The target is the calponin-homology domain of KIN-14A, a kinesin-like protein from rice. Its binding site is a mostly helical surface where Phe68, Phe71 and Leu78 lie among charged residues such as Arg34, Glu72, Arg75 and Glu95.

Target sequence: ALRRHQAATWLESVIGPFGLSRCPSEQEFVAAVRNGIVLCKAINKIQPGAVPKVVANASCDSQPSTAFQYFENIRNFLVAVQELKLPCFEASDLEKDNIDAGSVGKIVDCVISLKSYHE

The binder is a nanobody, numbered sequentially along its chain rather than by an antibody scheme.

Starting sequence: QVQLVESGGGLVQAGGSLRLSCAASGIDFRESLMAWYRQDPGKQRALVARINPFSDTEYDDSVKGRFTISRDNAKNTVHLQMNSLKPEDTAVYYCNAEAFLSRPQYWGQGTQVTVSS

The two are predicted to dock like this:
């Protein structure tokens, strides 16, 4: 919980508020980052151009191609993290119906490592 | 060594059904984008259906509502349920895998689907 709070607070400090509570649950945290927009914006603040194209404002979320565009955000984010030689998580850690503490912990660790790299 | 082994093809009457299966080994299946392509004689392979690690799916317009792609991460298999088959569905169907971060693509040997009128 504390580490999720630290990750969420740092993300908002870097990219501005995105509607996440101060003490997000595991489900709230994963849902907030699943489309990759927040993560890509954050890494682009640290390393401008790290993810050159970020799919944002996809209002037609029911379309399968939109979901594949969000998957590409996550892929491109993880490639950028790997290029910085920081800890990564796996795409399946963000699977929408299979949230567990181990998977969330990997995501949180990745965000905390970006925070440390930035500072 | 990456191997993709298709099964389930064959001859079927129009209106019938087939279920194709693809067993994957040597790849991180859970993290791979899986797809089925078809190839008509003298043409390039064309996407039929794909499924990502989030289990989101996308279909060619000609098969929407008739075909369903699914994955079983426990058995490292991807399936294509083909219902309401038409003679124009006759083709060789290929399993395709795209590894997540490195993005190489891998192909199976193909399985023939023949739909008689």
């Amino acid at each position: 919980a504390l580490r999720r709070h630290q990750a969420a607070t740092w993300l908002e400090s870097v990219i501005g508020p995105f509607g996440l509570s101060r003490c997000p649950s595991e489900q709230e945290f994963v849902a907030a980052v699943r489309n990759g927009i927040v993560l890509c914006k954050a890494i682009n603040k640290i390393q401008p151009g790290a993810v050159p194209k970020v799919v944002a404002n996809a209002s037609c979320d029911s379309q399968p191609s939109t979901a594949f565009q969000y998957f590409e955000n996550i892929r491109n984010f993880l490639v950028a993290v790997q290029e910085l030689k920081l800890p990564c998580f796996e795409a399946s850690d963000l699977e929408k119906d299979n949230i567990d503490a181990g998977s969330v912990g990997k995501i949180v660790d990745c965000v905390i490592s970006l925070k440390s790299y930035h500072e | 060594q990456v191997q993709l082994v298709e099964s389930g093809g064959g001859l079927v009457q129009a209106g019938g059904s087939l279920r194709l299966s693809c067993a994957a080994s040597g790849i991180d299946f859970r993290e791979s984008l899986m797809a089925w392509y078809r190839q008509d004689p003298g043409k390039q392979r064309a996407l039929v259906a794909r499924i990502n690690p989030f289990s989101d799916t996308e279909y060619d317009d000609s098969v929407k509502g008739r075909f369903t792609i699914s994955r079983d991460n426990a058995k490292n298999t991807v399936h294509l349920q083909m219902n309401s088959l038409k003679p124009e569905d006759t083709a060789v169907y290929y399993c395709n895998a795209e590894a997540f971060l490195s993005r190489p693509q891998y192909w199976g040997q193909g399985t023939q689907v023949t739909v008689s009128s």

All structures and binding effects here are computed predictions, not laboratory measurements. Each trial swaps binder residues in the working design, the best so far, and is compared with it.

## Trial 1: positions 50 and 57

Problem: In the binder's CDR2 loop, Arg50 rests against target Phe68, while Thr57 grazes Pro64 and Phe68. Does R50M+T57Q compromise binding?

Solution: Yes, the prediction worsens, and no reliable complex emerges. Losing arginine's charge or threonine's compact shape could be responsible.

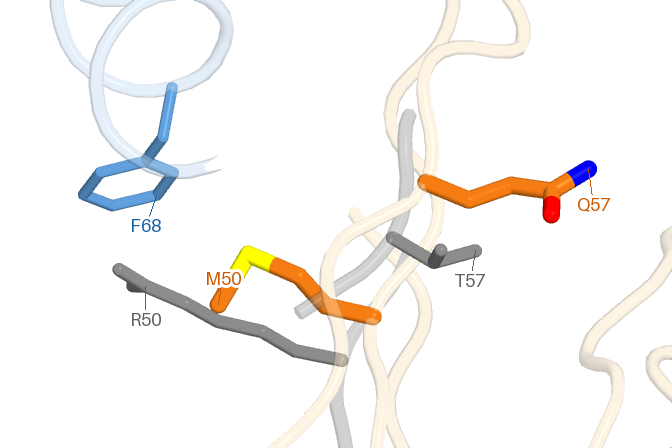
R50M+T57Q beside target Phe68, with old side chains gray, new ones orange and target residues blue. Only one of the repeated predictions is pictured each time, with dashes for its possible hydrogen bonds; the discussion ignores those that don't recur across predictions.

## Trial 2: position 57

Problem: Binder Thr57 only brushes the target. Would T57L make the binder better?

Solution: Probably not; it looks unchanged, so we keep threonine. Leucine still just grazes target Phe68, and binder Glu58 loses its packing against Ser65. This position seems too peripheral to reward a greasier side chain.

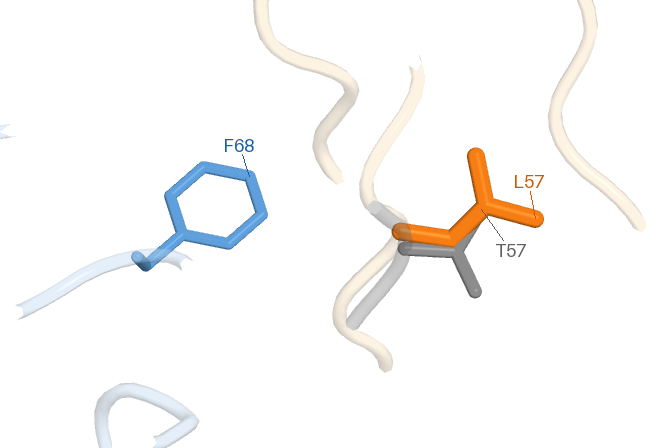
T57L with target Phe68.

## Trial 3: positions 54 and 100

Problem: Binder Phe54 contacts target Phe71, Ile74, Ala91 and Leu94. In CDR3, Phe100 lies against Phe71, Arg75, Leu78 and Ala91. Is F54E+F100Y harmful or helpful?

Solution: Harmful, by prediction, with no dependable pose. Placing a negative charge among hydrophobic residues is a plausible cost, though tyrosine may contribute.

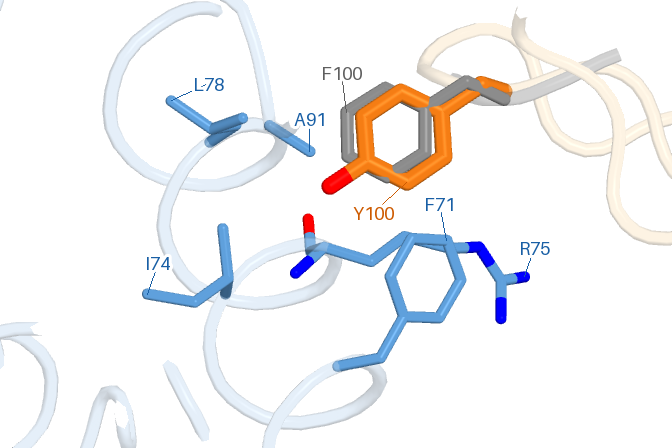
F100Y with target Phe71, Arg75, Leu78 and Ala91.

## Trial 4: position 53

Problem: Binder Pro53, in CDR2, sits against target Phe71 and Ala91. Does P53F make the binder stickier?

Solution: No, it is predicted to be less sticky, and its placement becomes uncertain. Proline's small, rigid ring may both shape the loop and fit the available space.

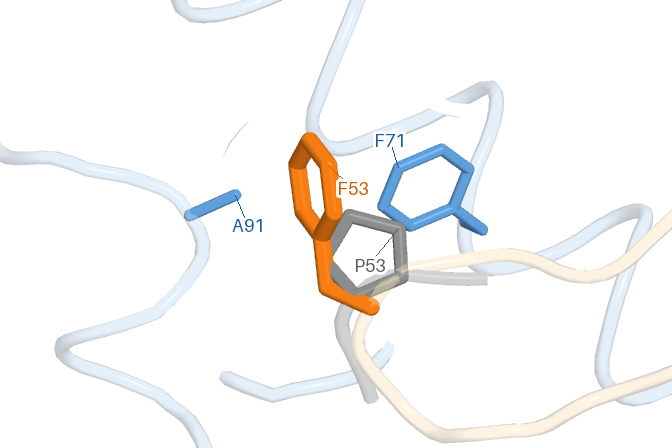
P53F with target Phe71 and Ala91.

## Trial 5: positions 28 and 31

Problem: In the binder's CDR1, Asp28 and Glu31 lie near the similarly charged target Glu90. Glu31 also hydrogen-bonds to Ser92 and the backbone of Ala91 and Ser92. True or false: D28N+E31Y would favor binding.

Solution: False; it is expected to disfavor binding, and no convincing pose appears. Glu31's hydrogen bonds may be worth more than relief from charge repulsion.

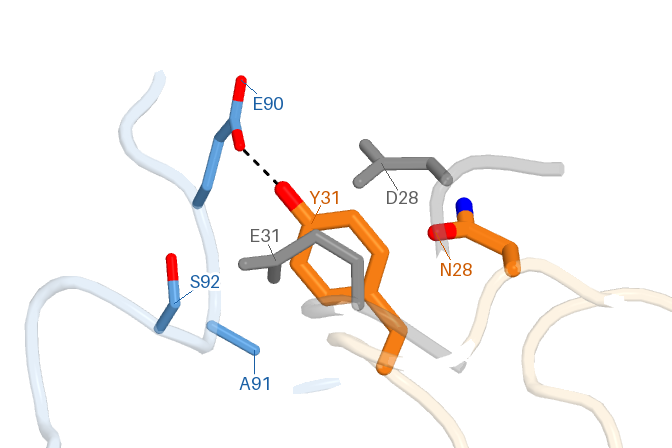
D28N+E31Y with target Glu90, Ala91 and Ser92.

## Trial 6: positions 50, 98 and 100

Problem: Binder Arg50 touches target Phe68. In CDR3, Glu98 forms a salt bridge with Arg75, which Phe100 also contacts. Does R50K+E98P+F100Y compromise binding?

Solution: Yes, in the model, which cannot settle on a complex. Proline removes the bridging charge and may distort the loop, but the three swaps cannot be separated.

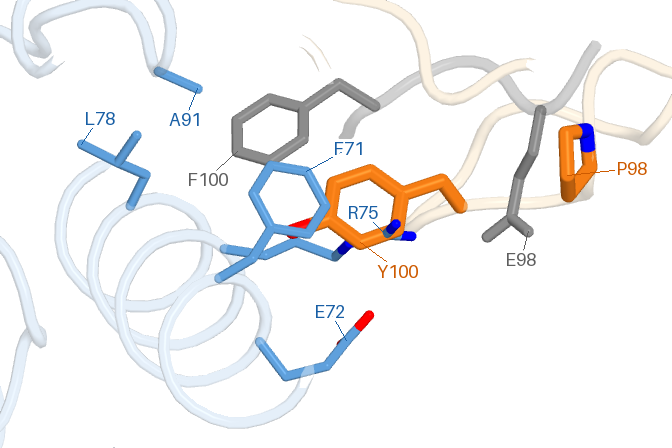
E98P+F100Y laid onto the earlier pose, with target Phe71, Glu72 and Arg75.

## Trial 7: position 52

Problem: Binder Asn52, in CDR2, nestles against target Phe68 and Phe71. Would N52L make the binder better?

Solution: Probably not; the prediction holds level, and asparagine stays. Leucine adds target Ala67 to those contacts, but binder Phe54 loses Ile74. Hydrophobicity alone seems insufficient here.

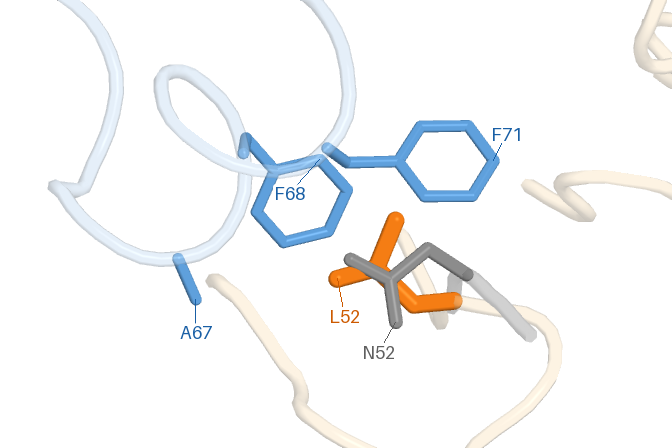
N52L with target Ala67, Phe68 and Phe71.

## Trial 8: position 52 again

Problem: Binder Asn52 still meets the same two target phenylalanines. Is N52Y harmful or helpful?

Solution: Helpful, by prediction, and it joins the working design. Tyrosine packs against target Ala67, Phe68 and Phe71 and hydrogen-bonds to Phe68's backbone. An aromatic ring with a polar tip probably offers what leucine cannot.

Nearby contacts shift too. Binder Asp56 gains a salt bridge with target Arg34, Phe54 trades Ile74 and Ala91 for Tyr70, and Arg50 leaves Phe68.

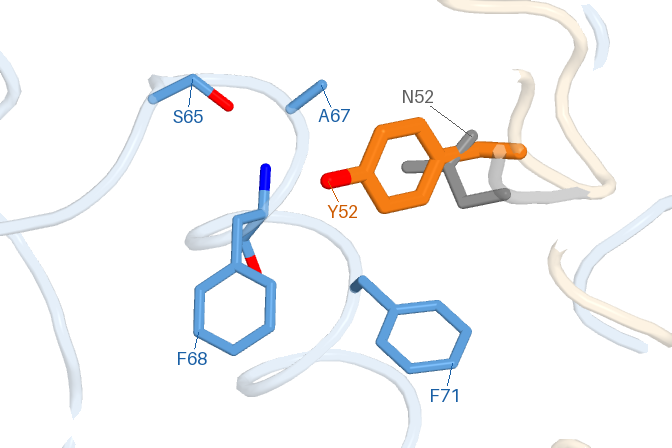
N52Y with target Ser65, Ala67, Phe68 and Phe71.

## Trial 9: positions 54 and 98

Problem: Binder Phe54 now touches target Tyr70, Phe71 and Leu94, with a backbone hydrogen bond to Arg34. Glu98 only skims Phe71 in this model. Does F54W+E98Y make the binder stickier?

Solution: No, computed binding weakens. Trp54 contacts target Phe71, Ala91 and Leu94, while Tyr98 reaches Phe68, Phe71 and Glu72, hydrogen-bonding to the last. However, both the backbone bond and binder Asp56's salt bridge to Arg34 disappear, which may outweigh the new packing.

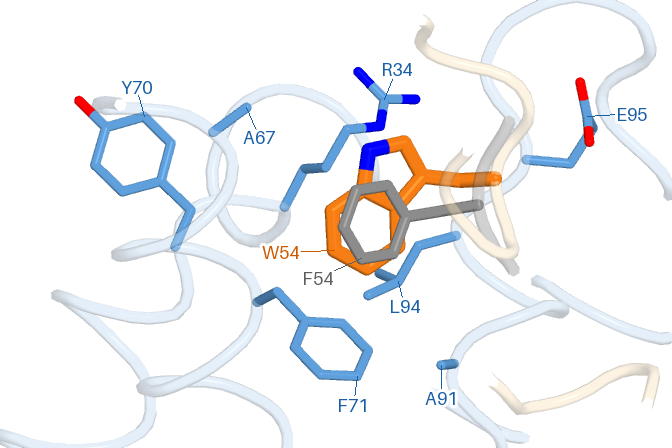
F54W with target Arg34, Tyr70, Phe71, Ala91 and Leu94.

## Trial 10: positions 33, 52 and 54

Problem: Binder Leu33, in CDR1, joins Tyr52 and Phe54 around target Phe71. True or false: L33V+Y52M+F54L would favor binding.

Solution: False; predicted binding falls sharply, leaving no trustworthy pose. Removing two rings and shortening a third side chain may strip too much from around Phe71.

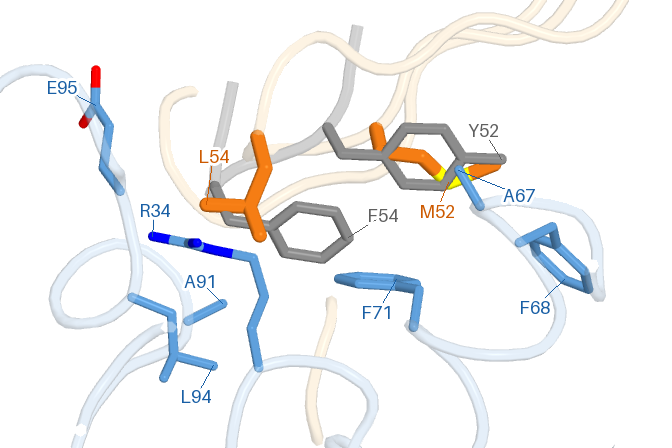
Y52M+F54L with target Ala67, Phe68, Phe71 and Leu94.

## Trial 11: positions 55 and 58

Problem: In the binder's CDR2, Ser55 hydrogen-bonds to target Glu95, and Glu58 to Ser65. Does S55R+E58D compromise binding?

Solution: No, it is a predicted improvement, and both swaps carry forward. Arg55 lies along target Glu95 and forms a salt bridge, while Asp58 keeps the Ser65 bond. Binder Pro53 gains Ser92, and Phe54 loses Tyr70. The new charge pair is a likely, though unisolated, contributor.

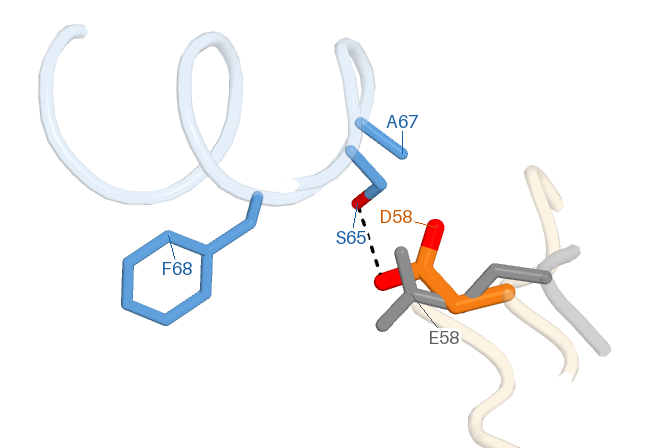
E58D with target Ser65, Ala67 and Phe68.

## Trial 12: positions 52, 54 and 100

Problem: Binder Tyr52, Phe54 and Phe100 all touch target Phe71, with Phe100 also covering Ile74, Arg75, Leu78 and Ala91. Would Y52V+F54H+F100V make the binder better?

Solution: Probably not; it looks about equal, so the working design stands. All three replacements still reach target Phe71. His54 also contacts Arg34 and Leu94, and Val100 makes a backbone hydrogen bond to Arg75. Binder Leu33 and Arg50 pick up Phe68, and Leu101 picks up Leu78, perhaps compensating for the smaller side chains.

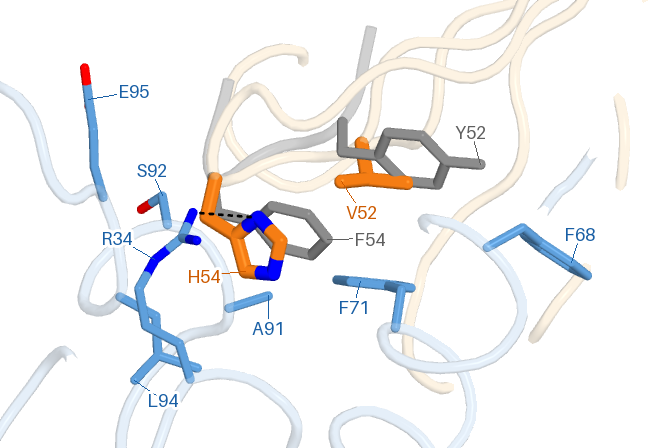
Y52V+F54H with target Arg34, Phe68, Phe71 and Leu94.

## Trial 13: positions 55 and 103

Problem: Binder Arg55 pairs with target Glu95. Arg103, in CDR3, pairs with Glu72 while lying against the positively charged Arg75. Is R55S+R103Y harmful or helpful?

Solution: Harmful, in the prediction. Ser55 manages a hydrogen bond to target Glu95, and Tyr103 hardly reaches Arg75. Losing two salt bridges probably costs more than easing the repulsion saves.

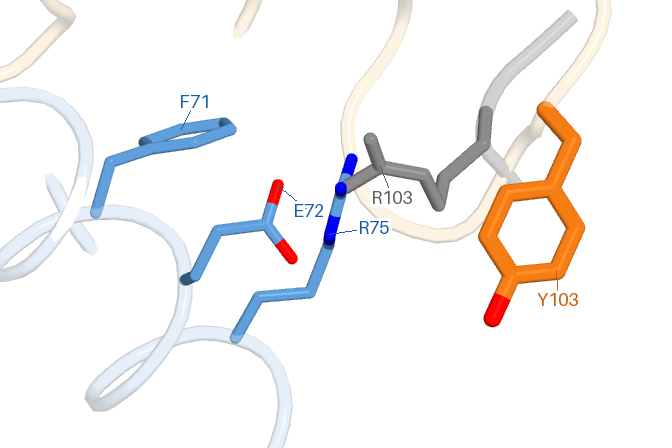
R103Y with target Phe71, Glu72 and Arg75.

## Trial 14: position 53 again

Problem: Binder Pro53 now rests on target Ala91 and Ser92. Does P53L make the binder stickier?

Solution: No, it is predicted to be far less sticky, with no credible docking. Phenylalanine and leucine both fare poorly, suggesting that proline's shape matters more than added hydrophobic surface.

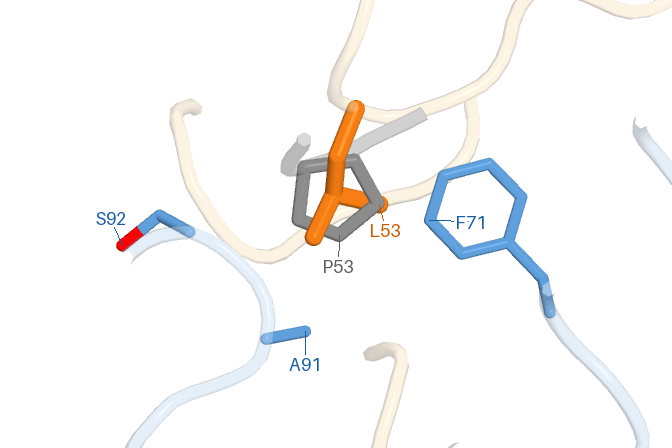
P53L with target Phe71, Ala91 and Ser92.

## Trial 15: positions 28, 100 and 102

Problem: Binder Asp28 and CDR3's Ser102 make no lasting target contact, while Phe100 touches Phe71, Ile74, Arg75, Leu78 and Ala91. True or false: D28N+F100G+S102T would favor binding.

Solution: True, as modelled, and all three enter the working design. Asn28 just brushes target Glu90, Gly100 grazes Arg75, and Thr102 stays clear. Binder Leu101, however, now packs against Arg75, Leu78 and Val79. Glycine may let the loop bring that leucine into place, though no swap can take sole credit.

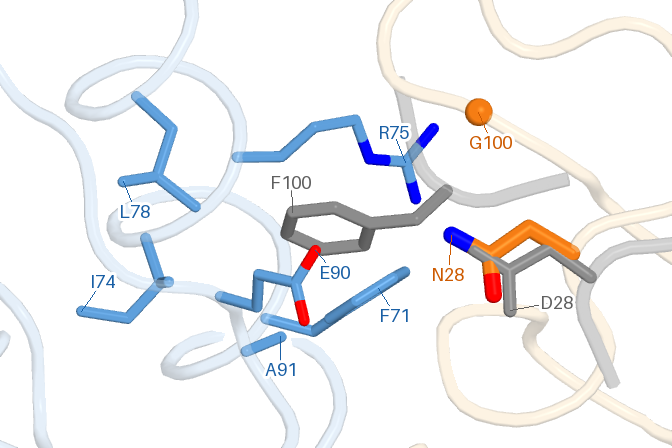
D28N+F100G with target Phe71, Arg75, Leu78 and Glu90.

## Trial 16: positions 56, 100 and 101

Problem: Binder Asp56 bridges to target Arg34 and touches Ala67. Gly100 skims Arg75, and Leu101 covers Arg75, Leu78 and Val79. Does D56M+G100E+L101F compromise binding?

Solution: Yes, severely, by prediction. Met56 touches target Ala67, Tyr70 and Lys96 but cannot form the salt bridge. Glu100 finds no steady partner, and Phe101 trades Arg75 for Gln82. The lost charge pair and a less accommodating CDR3 are both plausible causes.

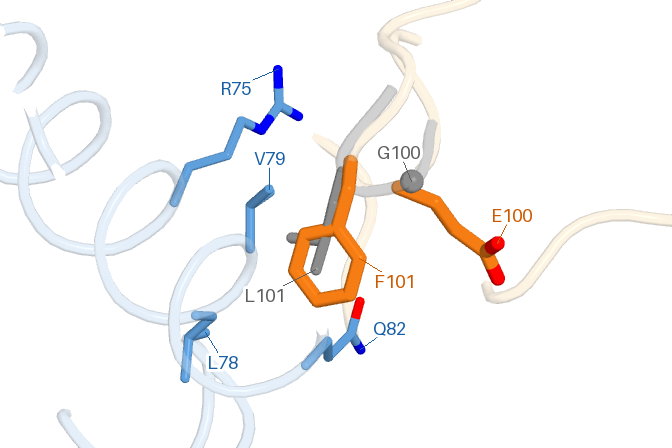
G100E+L101F with target Arg75, Leu78, Val79 and Gln82.

## Trial 17: positions 31, 33 and 98

Problem: Binder Glu31 hydrogen-bonds to target Ala91 and Ser92, Leu33 touches Phe71, and Glu98 pairs with Arg75. Would E31V+L33I+E98D make the binder better?

Solution: Probably not; it looks much worse, and the model finds no clear pose. Valine's side chain cannot hydrogen-bond, and the shorter aspartate may struggle to reach Arg75, but the cause remains unresolved.

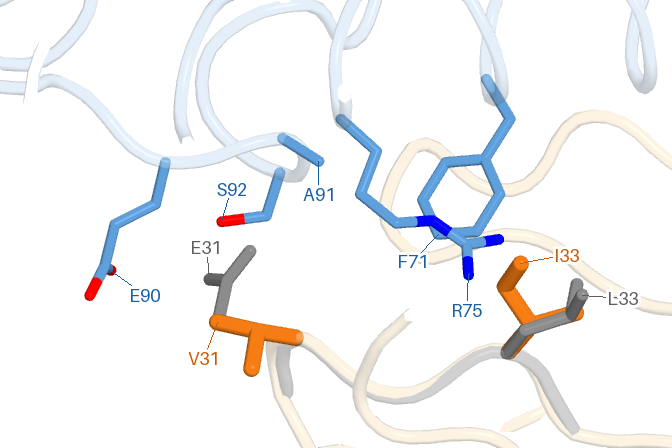
E31V+L33I laid onto the earlier pose, with target Phe71, Glu90, Ala91 and Ser92.

## What this target wants

The best design comes from trial 15 and carries D28N+N52Y+S55R+E58D+F100G+S102T. Its predicted binding is far better than the starting design's, with moderate confidence in the interface.

Final sequence: QVQLVESGGGLVQAGGSLRLSCAASGINFRESLMAWYRQDPGKQRALVARIYPFRDTDYDDSVKGRFTISRDNAKNTVHLQMNSLKPEDTAVYYCNAEAGLTRPQYWGQGTQVTVSS

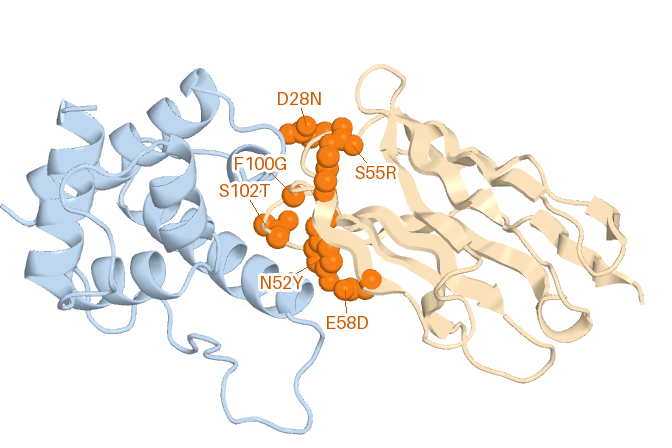
The final complex, with the target pale blue, the binder pale orange and changed side chains as orange spheres.

The predictions favor a hydrophobic center around target Phe68 and Phe71, supplied by binder Leu33, Tyr52, Pro53 and Phe54. Tyrosine at 52 is the one gain traced to a single swap, although valine there and histidine at 54 are tolerated alongside Val100. In CDR3, the favored arrangement is a small residue at 100 beside Leu101, which covers target Leu78 and Val79.

Around that center, the models favor complementary charges: binder Arg55 with target Glu95, Asp56 with Arg34, Glu98 with Arg75, and Arg103 with Glu72. Binder Glu31 adds hydrogen bonds at target Ala91 and Ser92, as Asp58 does at Ser65.

The clearest predicted warning is against replacing binder Pro53 with a bulky hydrophobic residue. Combinations that remove Glu31 or trade those salt bridges for extra packing also fare poorly, though the blame there is shared among several swaps.